The target, designated 55, has this sequence: MGLVTNLEIRINSIQFVDDERVNVRFQGVDQEGQINLNGYVVATQMEYFQNAGMDPLKELVKQKIVERIEGTGVEEEGAAE

The starting binder is a 122-residue nanobody: QVQLVESGGGLVQAGASLRLSCAASGSIRLGKSSSFGWYRQAPGKQRELVAAITAISGNTNYADSVKGRFTISRDRAKNMVYLQMNSLKPEDTAVYYCNFLYFKGGEYQSSWGQGTQVTVSS

Here is the predicted structure of the unmutated complex.
Amino acid sequence: MGLVTNLEIRINSIQFVDDERVNVRFQGVDQEGQINLNGYVVATQMEYFQNAGMDPLKELVKQKIVERIEGTGVEEEGAAE
Amino acid sequence: QVQLVESGGGLVQAGASLRLSCAASGSIRLGKSSSFGWYRQAPGKQRELVAAITAISGNTNYADSVKGRFTISRDRAKNMVYLQMNSLKPEDTAVYYCNFLYFKGGEYQSSWGQGTQVTVSS
């Protein structure tokens, strides 16, 4: 049994911060409880509405966490990919 | 419990207009995360966002495919949500659903109506 890499995401709050942005606050724990995260991700209102529902929203949060982790070490230029 | 009932669908020719209505009733809780939306589902496709409006600030969001043609609006006094659909295209053919979203205390309320059919013939 190797390390479990999936995070269990719990969404703590949803806040419309302006006419374009939504802060989604979360806590994340891996299956073995060795990694603990908390914070928030920023989504557009469009992304939020396109992912309406608890499960789709958790997946959106995971996607944005991964983007933050994998985007380090390179000059930032539009992350539309 | 929130109950949503859509009306106003029908069969029209391309280029025509329709106005969809959604009556919201029951125990409606409005908070900063509350919103109403219109979604649609064509045969063989997944449900997709059409338009949404935030309940408190009234900010609107539209799918790219409907921008400039569709307008979402809300009558707060009557608890009605509308979708004005102009310049209809055959691609707009779908069942249209009204939706209410509310998040508080770790709980997500996502209420859906039964849908109203819109068919646009060329």
């Amino acid at each position: 049994m190797g390390l479990v890499t999936n995070l269990e995401i719990r969404i703590n709050s949803i806040q419309f911060v302006d006419d374009e942005r939504v802060n989604v606050r979360f806590q994340g724990v891996d299956q073995e409880g060795q990694i603990n995260l908390n914070g928030y991700v920023v989504a557009t209102q469009m992304e939020y509405f396109q992912n309406a529902g608890m499960d789709p929203l958790k997946e959106l949060v995971k996607q944005k966490i991964v983007e933050r982790i994998e985007g380090t070490g390179v000059e930032e230029e539009g992350a539309a990919e | 419990q929130v109950q949503l009932v859509e009306s106003g669908g029908g069969l029209v020719q391309a280029g025509a207009s329709l106005r969809l209505s959604c009556a919201a009733s029951g125990s409606i809780r409005l908070g900063k995360s509350s919103s109403f939306g219109w979604y649609r589902q064509a045969p063989g496709k997944q449900r997709e966002l059409v338009a949404a409006i935030t309940a408190i600030s009234g900010n609107t969001n539209y799918a790219d495919s409907v921008k400039g043609r569709f307008t979402i609006s809300r009558d707060r006094a009557k608890n009605m949500v509308y979708l004005q659909m102009n310049s209809l295209k055959p691609e707009d053919t779908a069942v249209y659903y009204c939706n209410f979203l509310y998040f508080k205390g770790g709980e997500y309320q996502s209420s859906w109506g039964q849908g109203t059919q819109v068919t646009v013939s060329s």

The site combines a strand of the target, running from Ile11 to Phe16, with a helical stretch around Gln45, Tyr48, Phe49 and Met54. All three binder CDRs reach it, helped by framework Tyr39, which hydrogen-bonds to the backbone of target Phe49. Numbering is sequential along each chain, without antibody conventions, and every swap is in the binder. The structures are models, and each verdict on binding is a prediction drawn from them, not a measurement.

With serine 35 to aspartate and glycine 106 to arginine, the variant's affinity probably sinks below that of the starting design. Ser35 rests on target Phe49. The aspartate adds contact with target Phe16 and a hydrogen bond to Tyr48, but puts a charge among aromatic rings. Where Gly106 only grazed the target, the arginine sits near its Arg10, so repulsion may contribute.

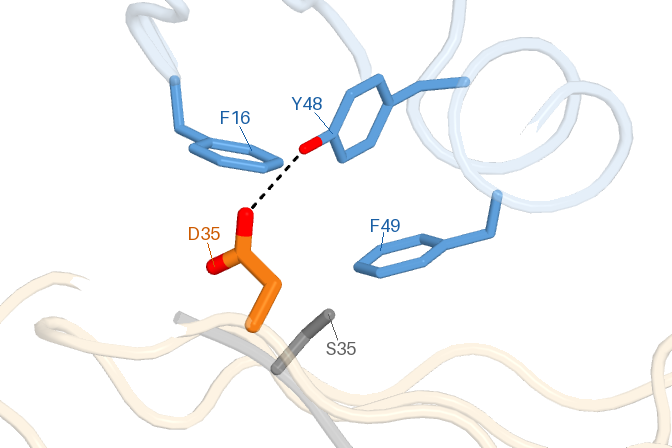
Serine 35 to aspartate beside target Phe16, Tyr48 and Phe49, with the old side chain gray, the new one orange and the target's residues blue. The close-ups each come from a single predicted structure, whose polar contacts are dashed; some don't hold up in repeat predictions, and the text doesn't count them.

Swapping serine 35, asparagine 59 and tyrosine 108 each to arginine leaves a much weaker predicted binder. No reliable pose emerges. Asn59 had hydrogen-bonded to target Asp19 and Gln45, while Tyr108 lay against Ile14, Tyr48, Gly53 and Met54. Long cations may suit this largely nonpolar site poorly.

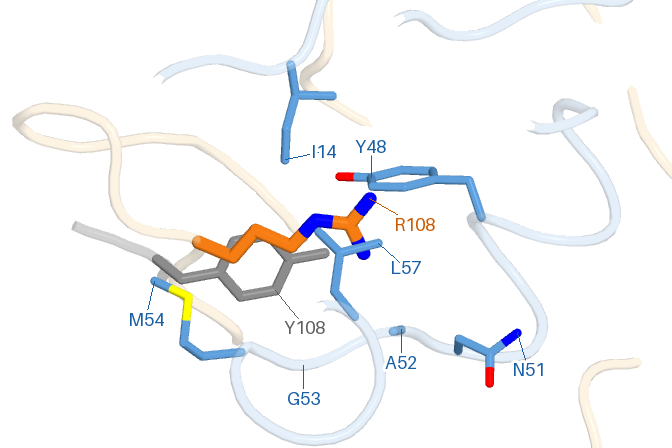
Tyrosine 108 to arginine, laid onto the earlier pose, near target Ile14, Tyr48 and Met54.

Here we examine threonine 54 to tyrosine with leucine 101 to valine. Predicted binding is greatly diminished, and the model cannot place the binder with confidence. Thr54 sat against target Phe16 and Phe49, where a tyrosine ring may be too bulky. Valine also shortens the side chain that reached target Tyr48.

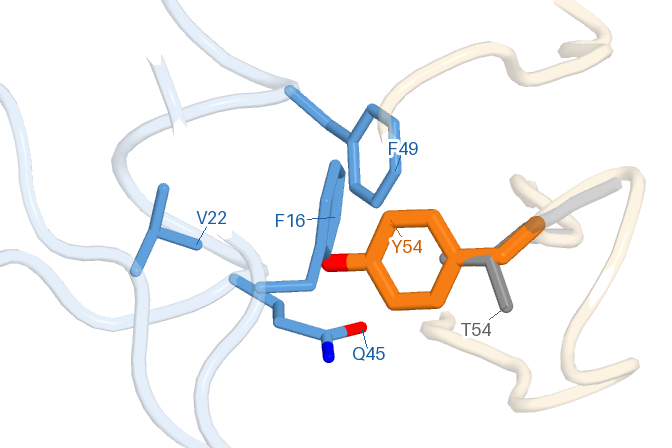
Threonine 54 to tyrosine, laid onto the earlier pose, near target Phe16, Gln45 and Phe49.

After asparagine 61 to aspartate and tyrosine 108 to isoleucine, affinity probably falls far below the best design so far. Without a trustworthy pose, I can only infer why. Aspartate lacks the amide donor that Asn61 can offer target Gln45, and isoleucine lacks the ring and hydroxyl that met target Tyr48.

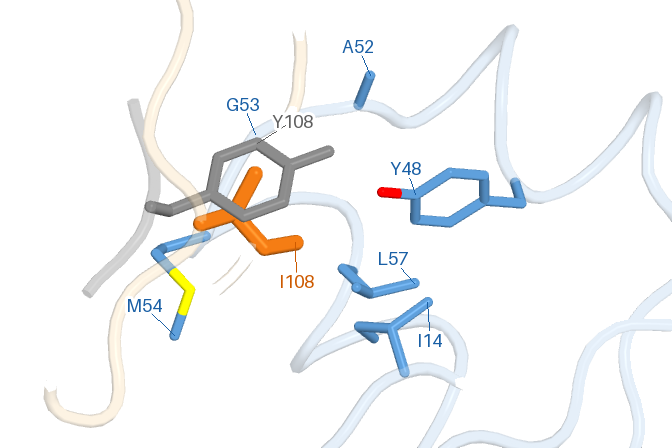
Tyrosine 108 to isoleucine among target Ile14, Tyr48, Gly53 and Met54.

Asparagine 61 to isoleucine with tyrosine 108 to threonine makes for a weaker binder in the model. Ile61 touches target Gln45, Met46 and Phe49 but forfeits the hydrogen bond to Gln45. Thr108 only skims the patch the tyrosine covered, and binder Phe103 loses target Ile14 and Met54. A new salt bridge from binder Glu107 to target Arg10 apparently cannot compensate.

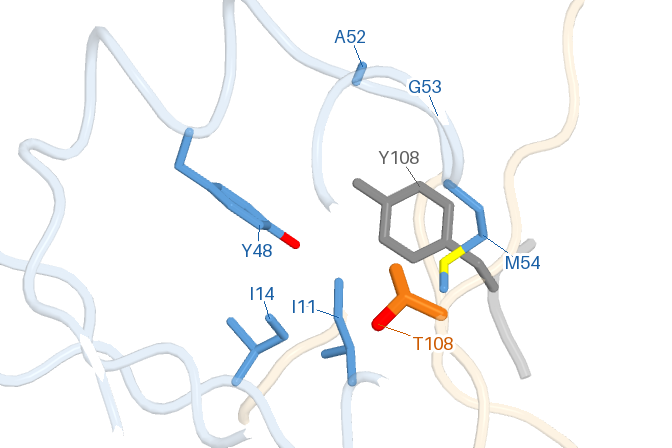
Tyrosine 108 to threonine near target Ile11, Ile14, Tyr48 and Met54.

Now take serine 35 to lysine, alanine 52 to tryptophan and asparagine 59 to phenylalanine. Computed binding drops sharply, with no dependable pose. Binder Ser35 and Ala52 both sat against target Phe49, so enlarging them may crowd that ring. Phenylalanine also cannot make the side-chain hydrogen bonds of Asn59.

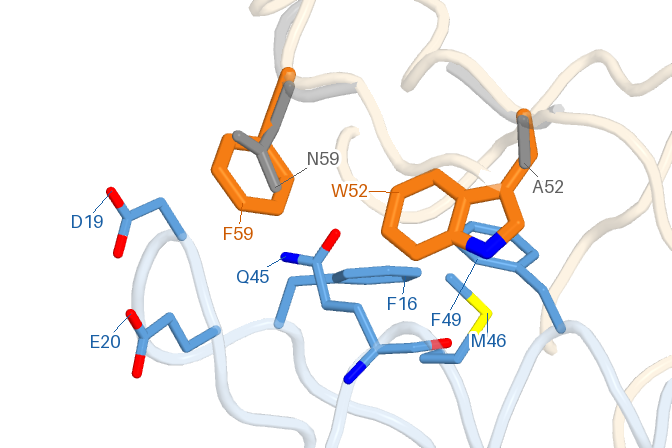
Asparagine 59 to phenylalanine and alanine 52 to tryptophan, laid onto the earlier pose, near target Asp19, Gln45 and Phe49.

With serine 35 to tryptophan and leucine 101 to tryptophan, affinity probably slips below the best design so far. Trp35 extends beyond target Phe49 to Phe16, Tyr48 and Ala52, while Trp101 trades target Tyr48 for Ala52 and Gly53. Broader contact does not help, perhaps because such large rings fit awkwardly.

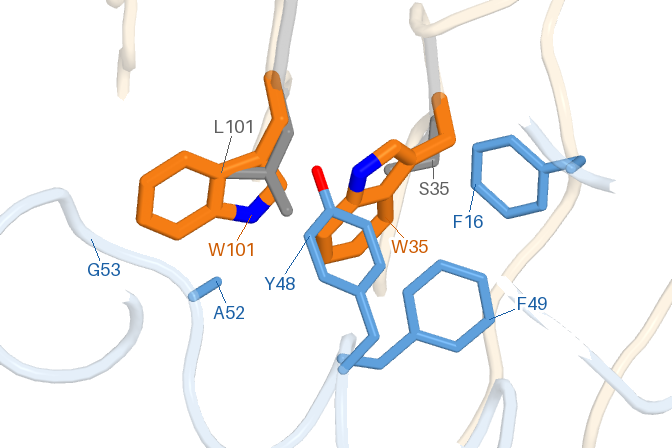
Serine 35 to tryptophan and leucine 101 to tryptophan against target Phe16, Tyr48, Phe49, Ala52 and Gly53.

Asparagine 59 to valine, asparagine 61 to tyrosine and tyrosine 108 to phenylalanine leave a binder predicted to be about equally good. Val59 loses steady contact, and Tyr61 rests on target Gln45 and Phe49 without hydrogen bonding. Phe108 gives up target Tyr48 and Gly53 but lies against Ile11, Ile14, Met54 and Leu57. Nonpolar packing may offset the lost hydrogen bonds. The starting design remains the reference.

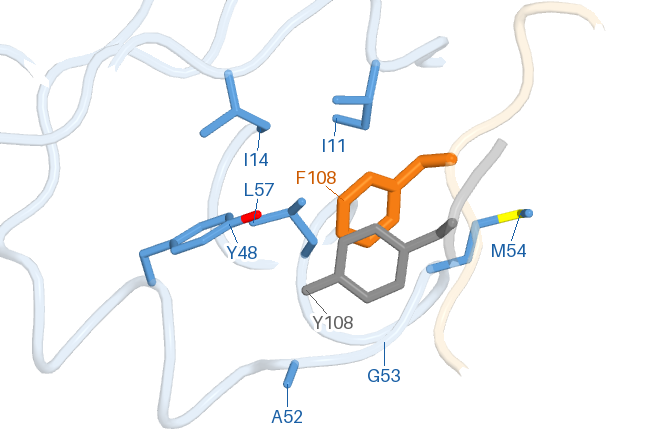
Tyrosine 108 to phenylalanine among target Ile11, Ile14, Tyr48, Met54 and Leu57.

Here the swaps are serine 33 to aspartate and threonine 54 to isoleucine. Predicted binding is enhanced, and both are carried forward. Asp33 settles on target Ile14, which the serine only brushed. Ile54 keeps target Phe16 and Phe49, and its branched, wholly nonpolar side chain plausibly suits those rings better than threonine does. Binder Tyr39 gains packing on target Phe49 and Ala52, and binder Trp112 also reaches that alanine. Either swap could be responsible.

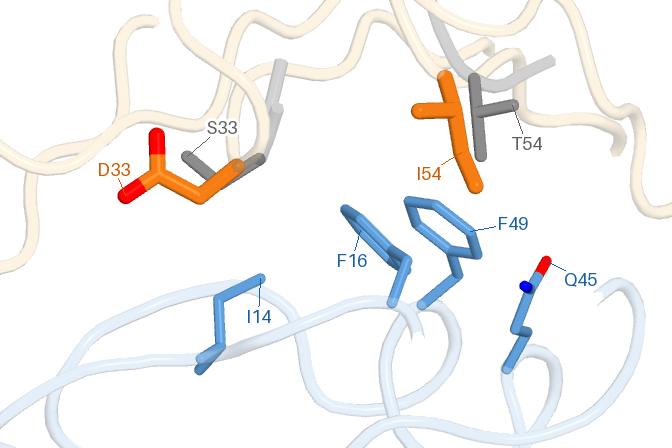
Threonine 54 to isoleucine and serine 33 to aspartate beside target Ile14, Phe16, Gln45 and Phe49.

With asparagine 61 to serine and serine 110 to asparagine, the variant's affinity probably sinks below the best design so far. Ser61 preserves the hydrogen bond to target Gln45 and the contact with Phe49, and position 110 stays peripheral. The local contacts explain little, though binder Asp33 and Tyr39 lose the packing they had just gained.

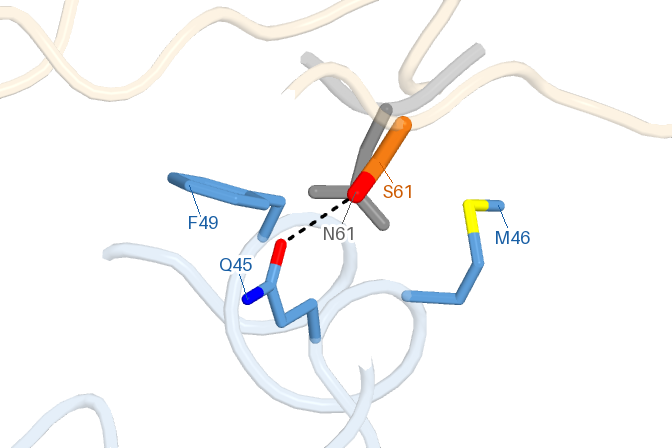
Asparagine 61 to serine beside target Gln45, Met46 and Phe49.

Serine 35 to glutamate with isoleucine 54 to leucine leaves a far weaker predicted binder. Glu35 exchanges contact with target Phe49 for a hydrogen bond to Tyr48. Leu54 loses that same phenylalanine and hardly reaches target Phe16. The pose shifts, and binder Tyr39 loses its hold on target Phe49. New contacts along the target's strand seem a poor substitute.

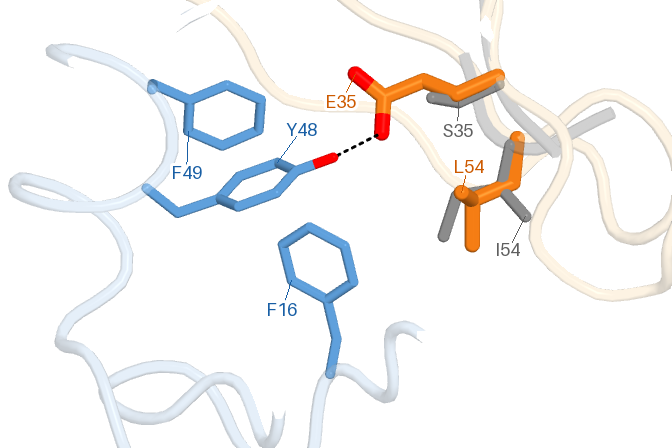
Serine 35 to glutamate and isoleucine 54 to leucine near target Phe16, Tyr48 and Phe49, with the old binder laid onto the new pose.

Consider asparagine 59 to alanine, asparagine 61 to arginine and serine 110 to methionine. Modelled binding is strongly diminished. Ala59 drops the hydrogen bonds to target Gln45 and the Asp19 backbone. Arg61 bonds to both but leaves target Phe49, while Met110 gains contact with target Ala52 and Gly53. These exchanges do not readily explain so large a fall.

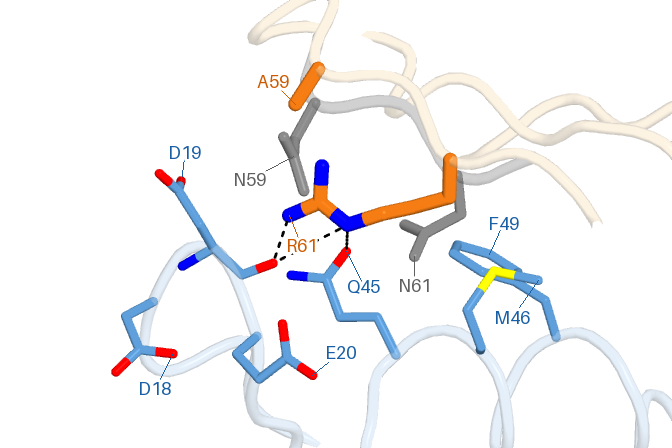
Asparagine 61 to arginine and asparagine 59 to alanine near target Asp19, Gln45 and Phe49.

After tyrosine 108 to arginine and serine 110 to glutamine, affinity probably falls short of the best design so far. Arg108 hydrogen-bonds to the backbone of target Asn51, Ala52 and Gly53, but loses the tyrosine's bond to Tyr48 and its packing on Met54. Gln110 remains marginal. I suspect backbone bonds cannot replace a ring over this nonpolar patch.

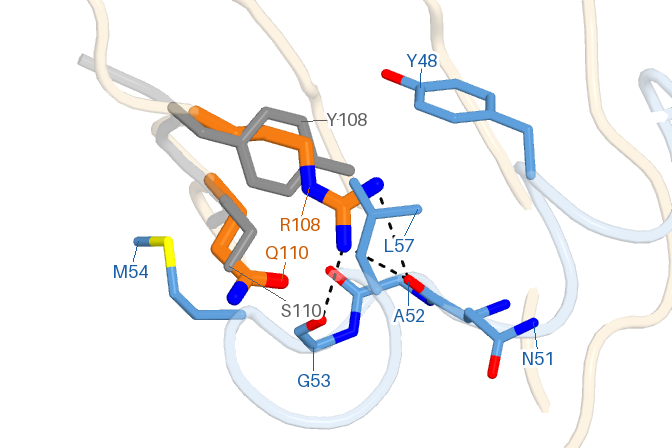
Tyrosine 108 to arginine and serine 110 to glutamine near target Tyr48, Asn51, Ala52, Gly53 and Met54.

Leucine 101 to asparagine, on its own, leaves a stronger predicted binder, and the swap is kept. The leucine lay against target Tyr48, Phe49 and Ala52, whereas the asparagine merely grazes Tyr48. Binder Tyr108 moves from target Tyr48 and Gly53 toward Ile14, and binder Ser110 settles on Gly53. The gain belongs to this swap, but direct contacts do not explain it. It may let CDR3 seat differently.

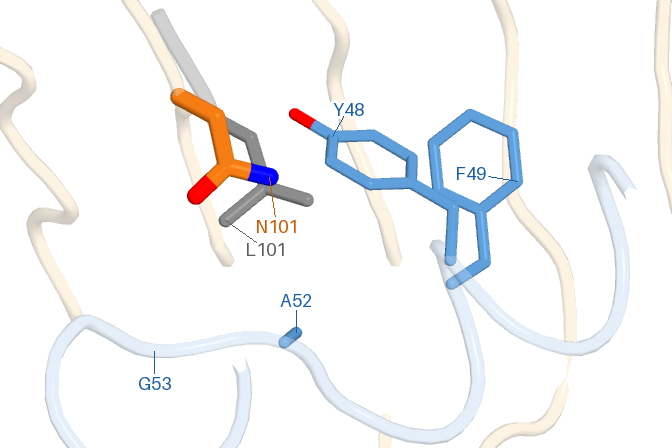
Leucine 101 to asparagine beside target Tyr48, Phe49, Ala52 and Gly53.

Here we examine lysine 32 to serine, phenylalanine 103 to isoleucine and lysine 104 to alanine. Predicted binding improves, and all three are carried forward. Neither lysine had a firm contact, nor does either replacement. Phe103 spanned target Ile11 through Ile14, while Ile103 touches only Ser13. Binder Tyr108 gains a backbone-to-backbone hydrogen bond with target Ile11, a bond to the Gly53 backbone and renewed packing on Tyr48. The smaller residue at 103 may make room, though removing positive charge could also matter.

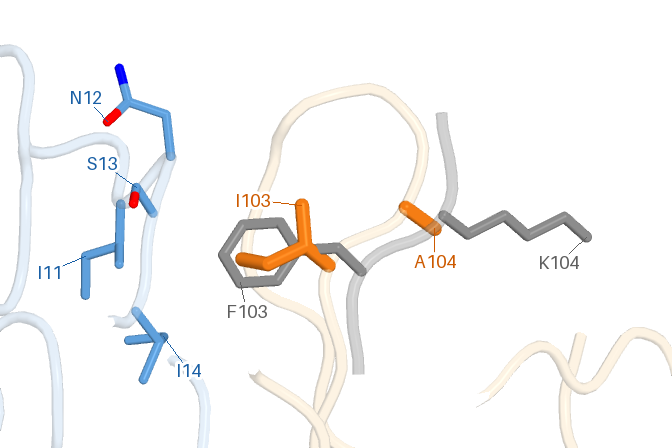
Phenylalanine 103 to isoleucine and lysine 104 to alanine along target Ile11, Asn12, Ser13 and Ile14.

With alanine 52 to tryptophan, asparagine 61 to valine and tyrosine 108 to phenylalanine, affinity probably sinks below the best design so far. Trp52 touches target Ala52 as well as Phe49, but binder Tyr39 loses its packing on that ring. Val61 cannot hydrogen-bond to target Gln45. Phe108 keeps the nonpolar patch yet loses target Tyr48 and Gly53. Since phenylalanine also appeared in a level variant, the missing hydroxyl need not be the cause.

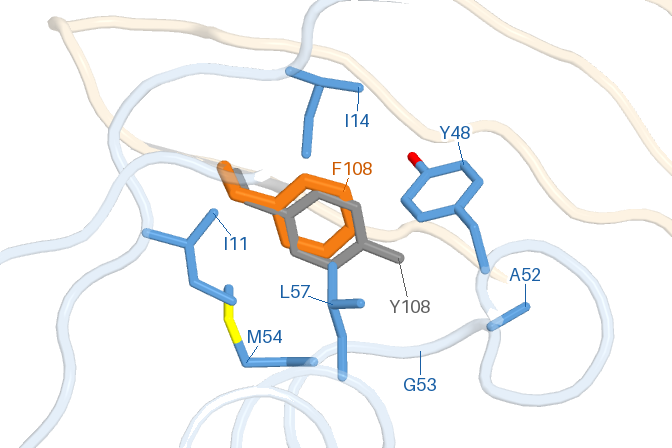
Tyrosine 108 to phenylalanine among target Ile11, Ile14, Tyr48, Gly53, Met54 and Leu57.

Serine 35 to leucine, isoleucine 54 to lysine and serine 110 to glutamine leave a much weaker binder in the model. Leu35 turns to target Phe16 and Tyr48, and Lys54 retains only Phe16. Both abandon target Phe49, whose backbone bond to binder Tyr39 also disappears. That loss probably outweighs the new bonds from Gln110 to the backbone of target Gly53 and Met54.

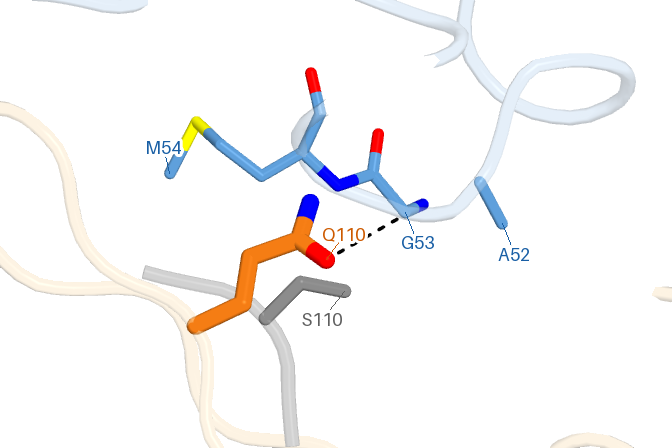
Serine 110 to glutamine beside target Ala52, Gly53 and Met54.

Now take serine 34 to asparagine, isoleucine 54 to histidine and serine 110 to proline. Predicted binding is diminished. Asn34 loses the serine's faint touch on target Phe16, while Pro110 adds target Met54 to its contact with Gly53. His54 keeps target Phe16 but loses Phe49, as leucine and lysine did, and binder Tyr108 slips off target Tyr48. Those aromatic losses are a plausible cause.

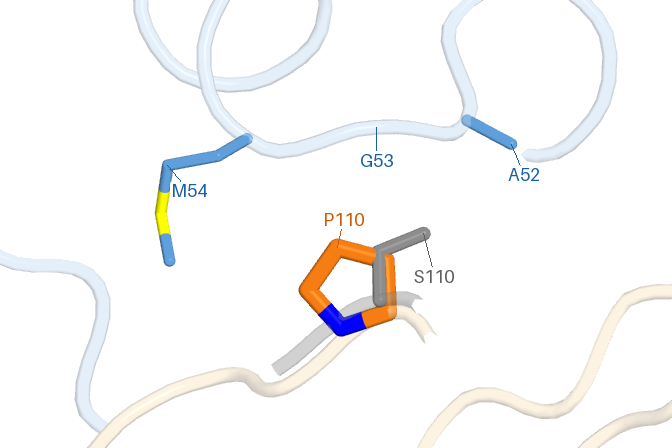
Serine 110 to proline beside target Ala52, Gly53 and Met54.

The best design overall carries lysine 32 to serine, serine 33 to aspartate, threonine 54 to isoleucine, leucine 101 to asparagine, phenylalanine 103 to isoleucine and lysine 104 to alanine. It is predicted to bind far better than the start, with a confidently modelled interface.

Its sequence is: QVQLVESGGGLVQAGASLRLSCAASGSIRLGSDSSFGWYRQAPGKQRELVAAIIAISGNTNYADSVKGRFTISRDRAKNMVYLQMNSLKPEDTAVYYCNFNYIAGGEYQSSWGQGTQVTVSS

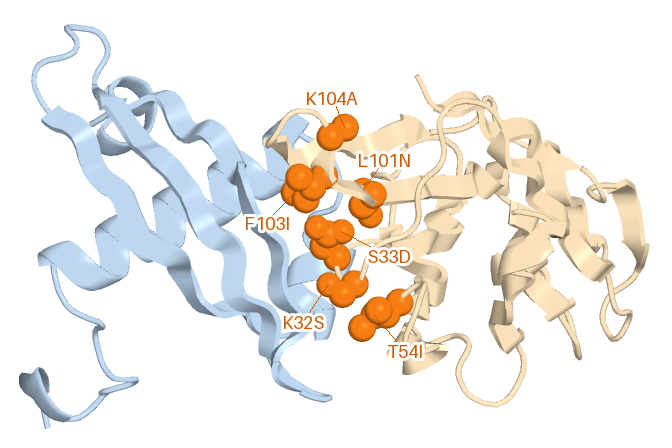
The whole final complex, with the target pale blue, the binder pale orange and the side chains that differ from the start as orange spheres.

The predictions favor a binder that encloses target Phe49, using small residues at 35 and 52, isoleucine at 54, and framework Tyr39 and Leu49. They also favor an aromatic ring at binder 108, preferably tyrosine, covering target Ile11, Ile14, Tyr48, Met54 and Leu57. Around these anchors, the favored design bonds Asn59 and Asn61 to target Gln45, though those bonds seem replaceable, rests Asp33 on target Ile14, and pairs Glu107 with target Arg10. Elsewhere in CDR3, the models prefer asparagine at 101, isoleucine at 103, alanine at 104 and serine at 110.

The predictions disfavor bulk or charge at binder 35, tryptophan at 52, a nonaromatic residue at 108, added positive charge near target Arg10, and extra hydrogen bonds bought by letting go of target Phe49. Only asparagine 101 was tested alone, so the other preferences rest on swaps made in combination.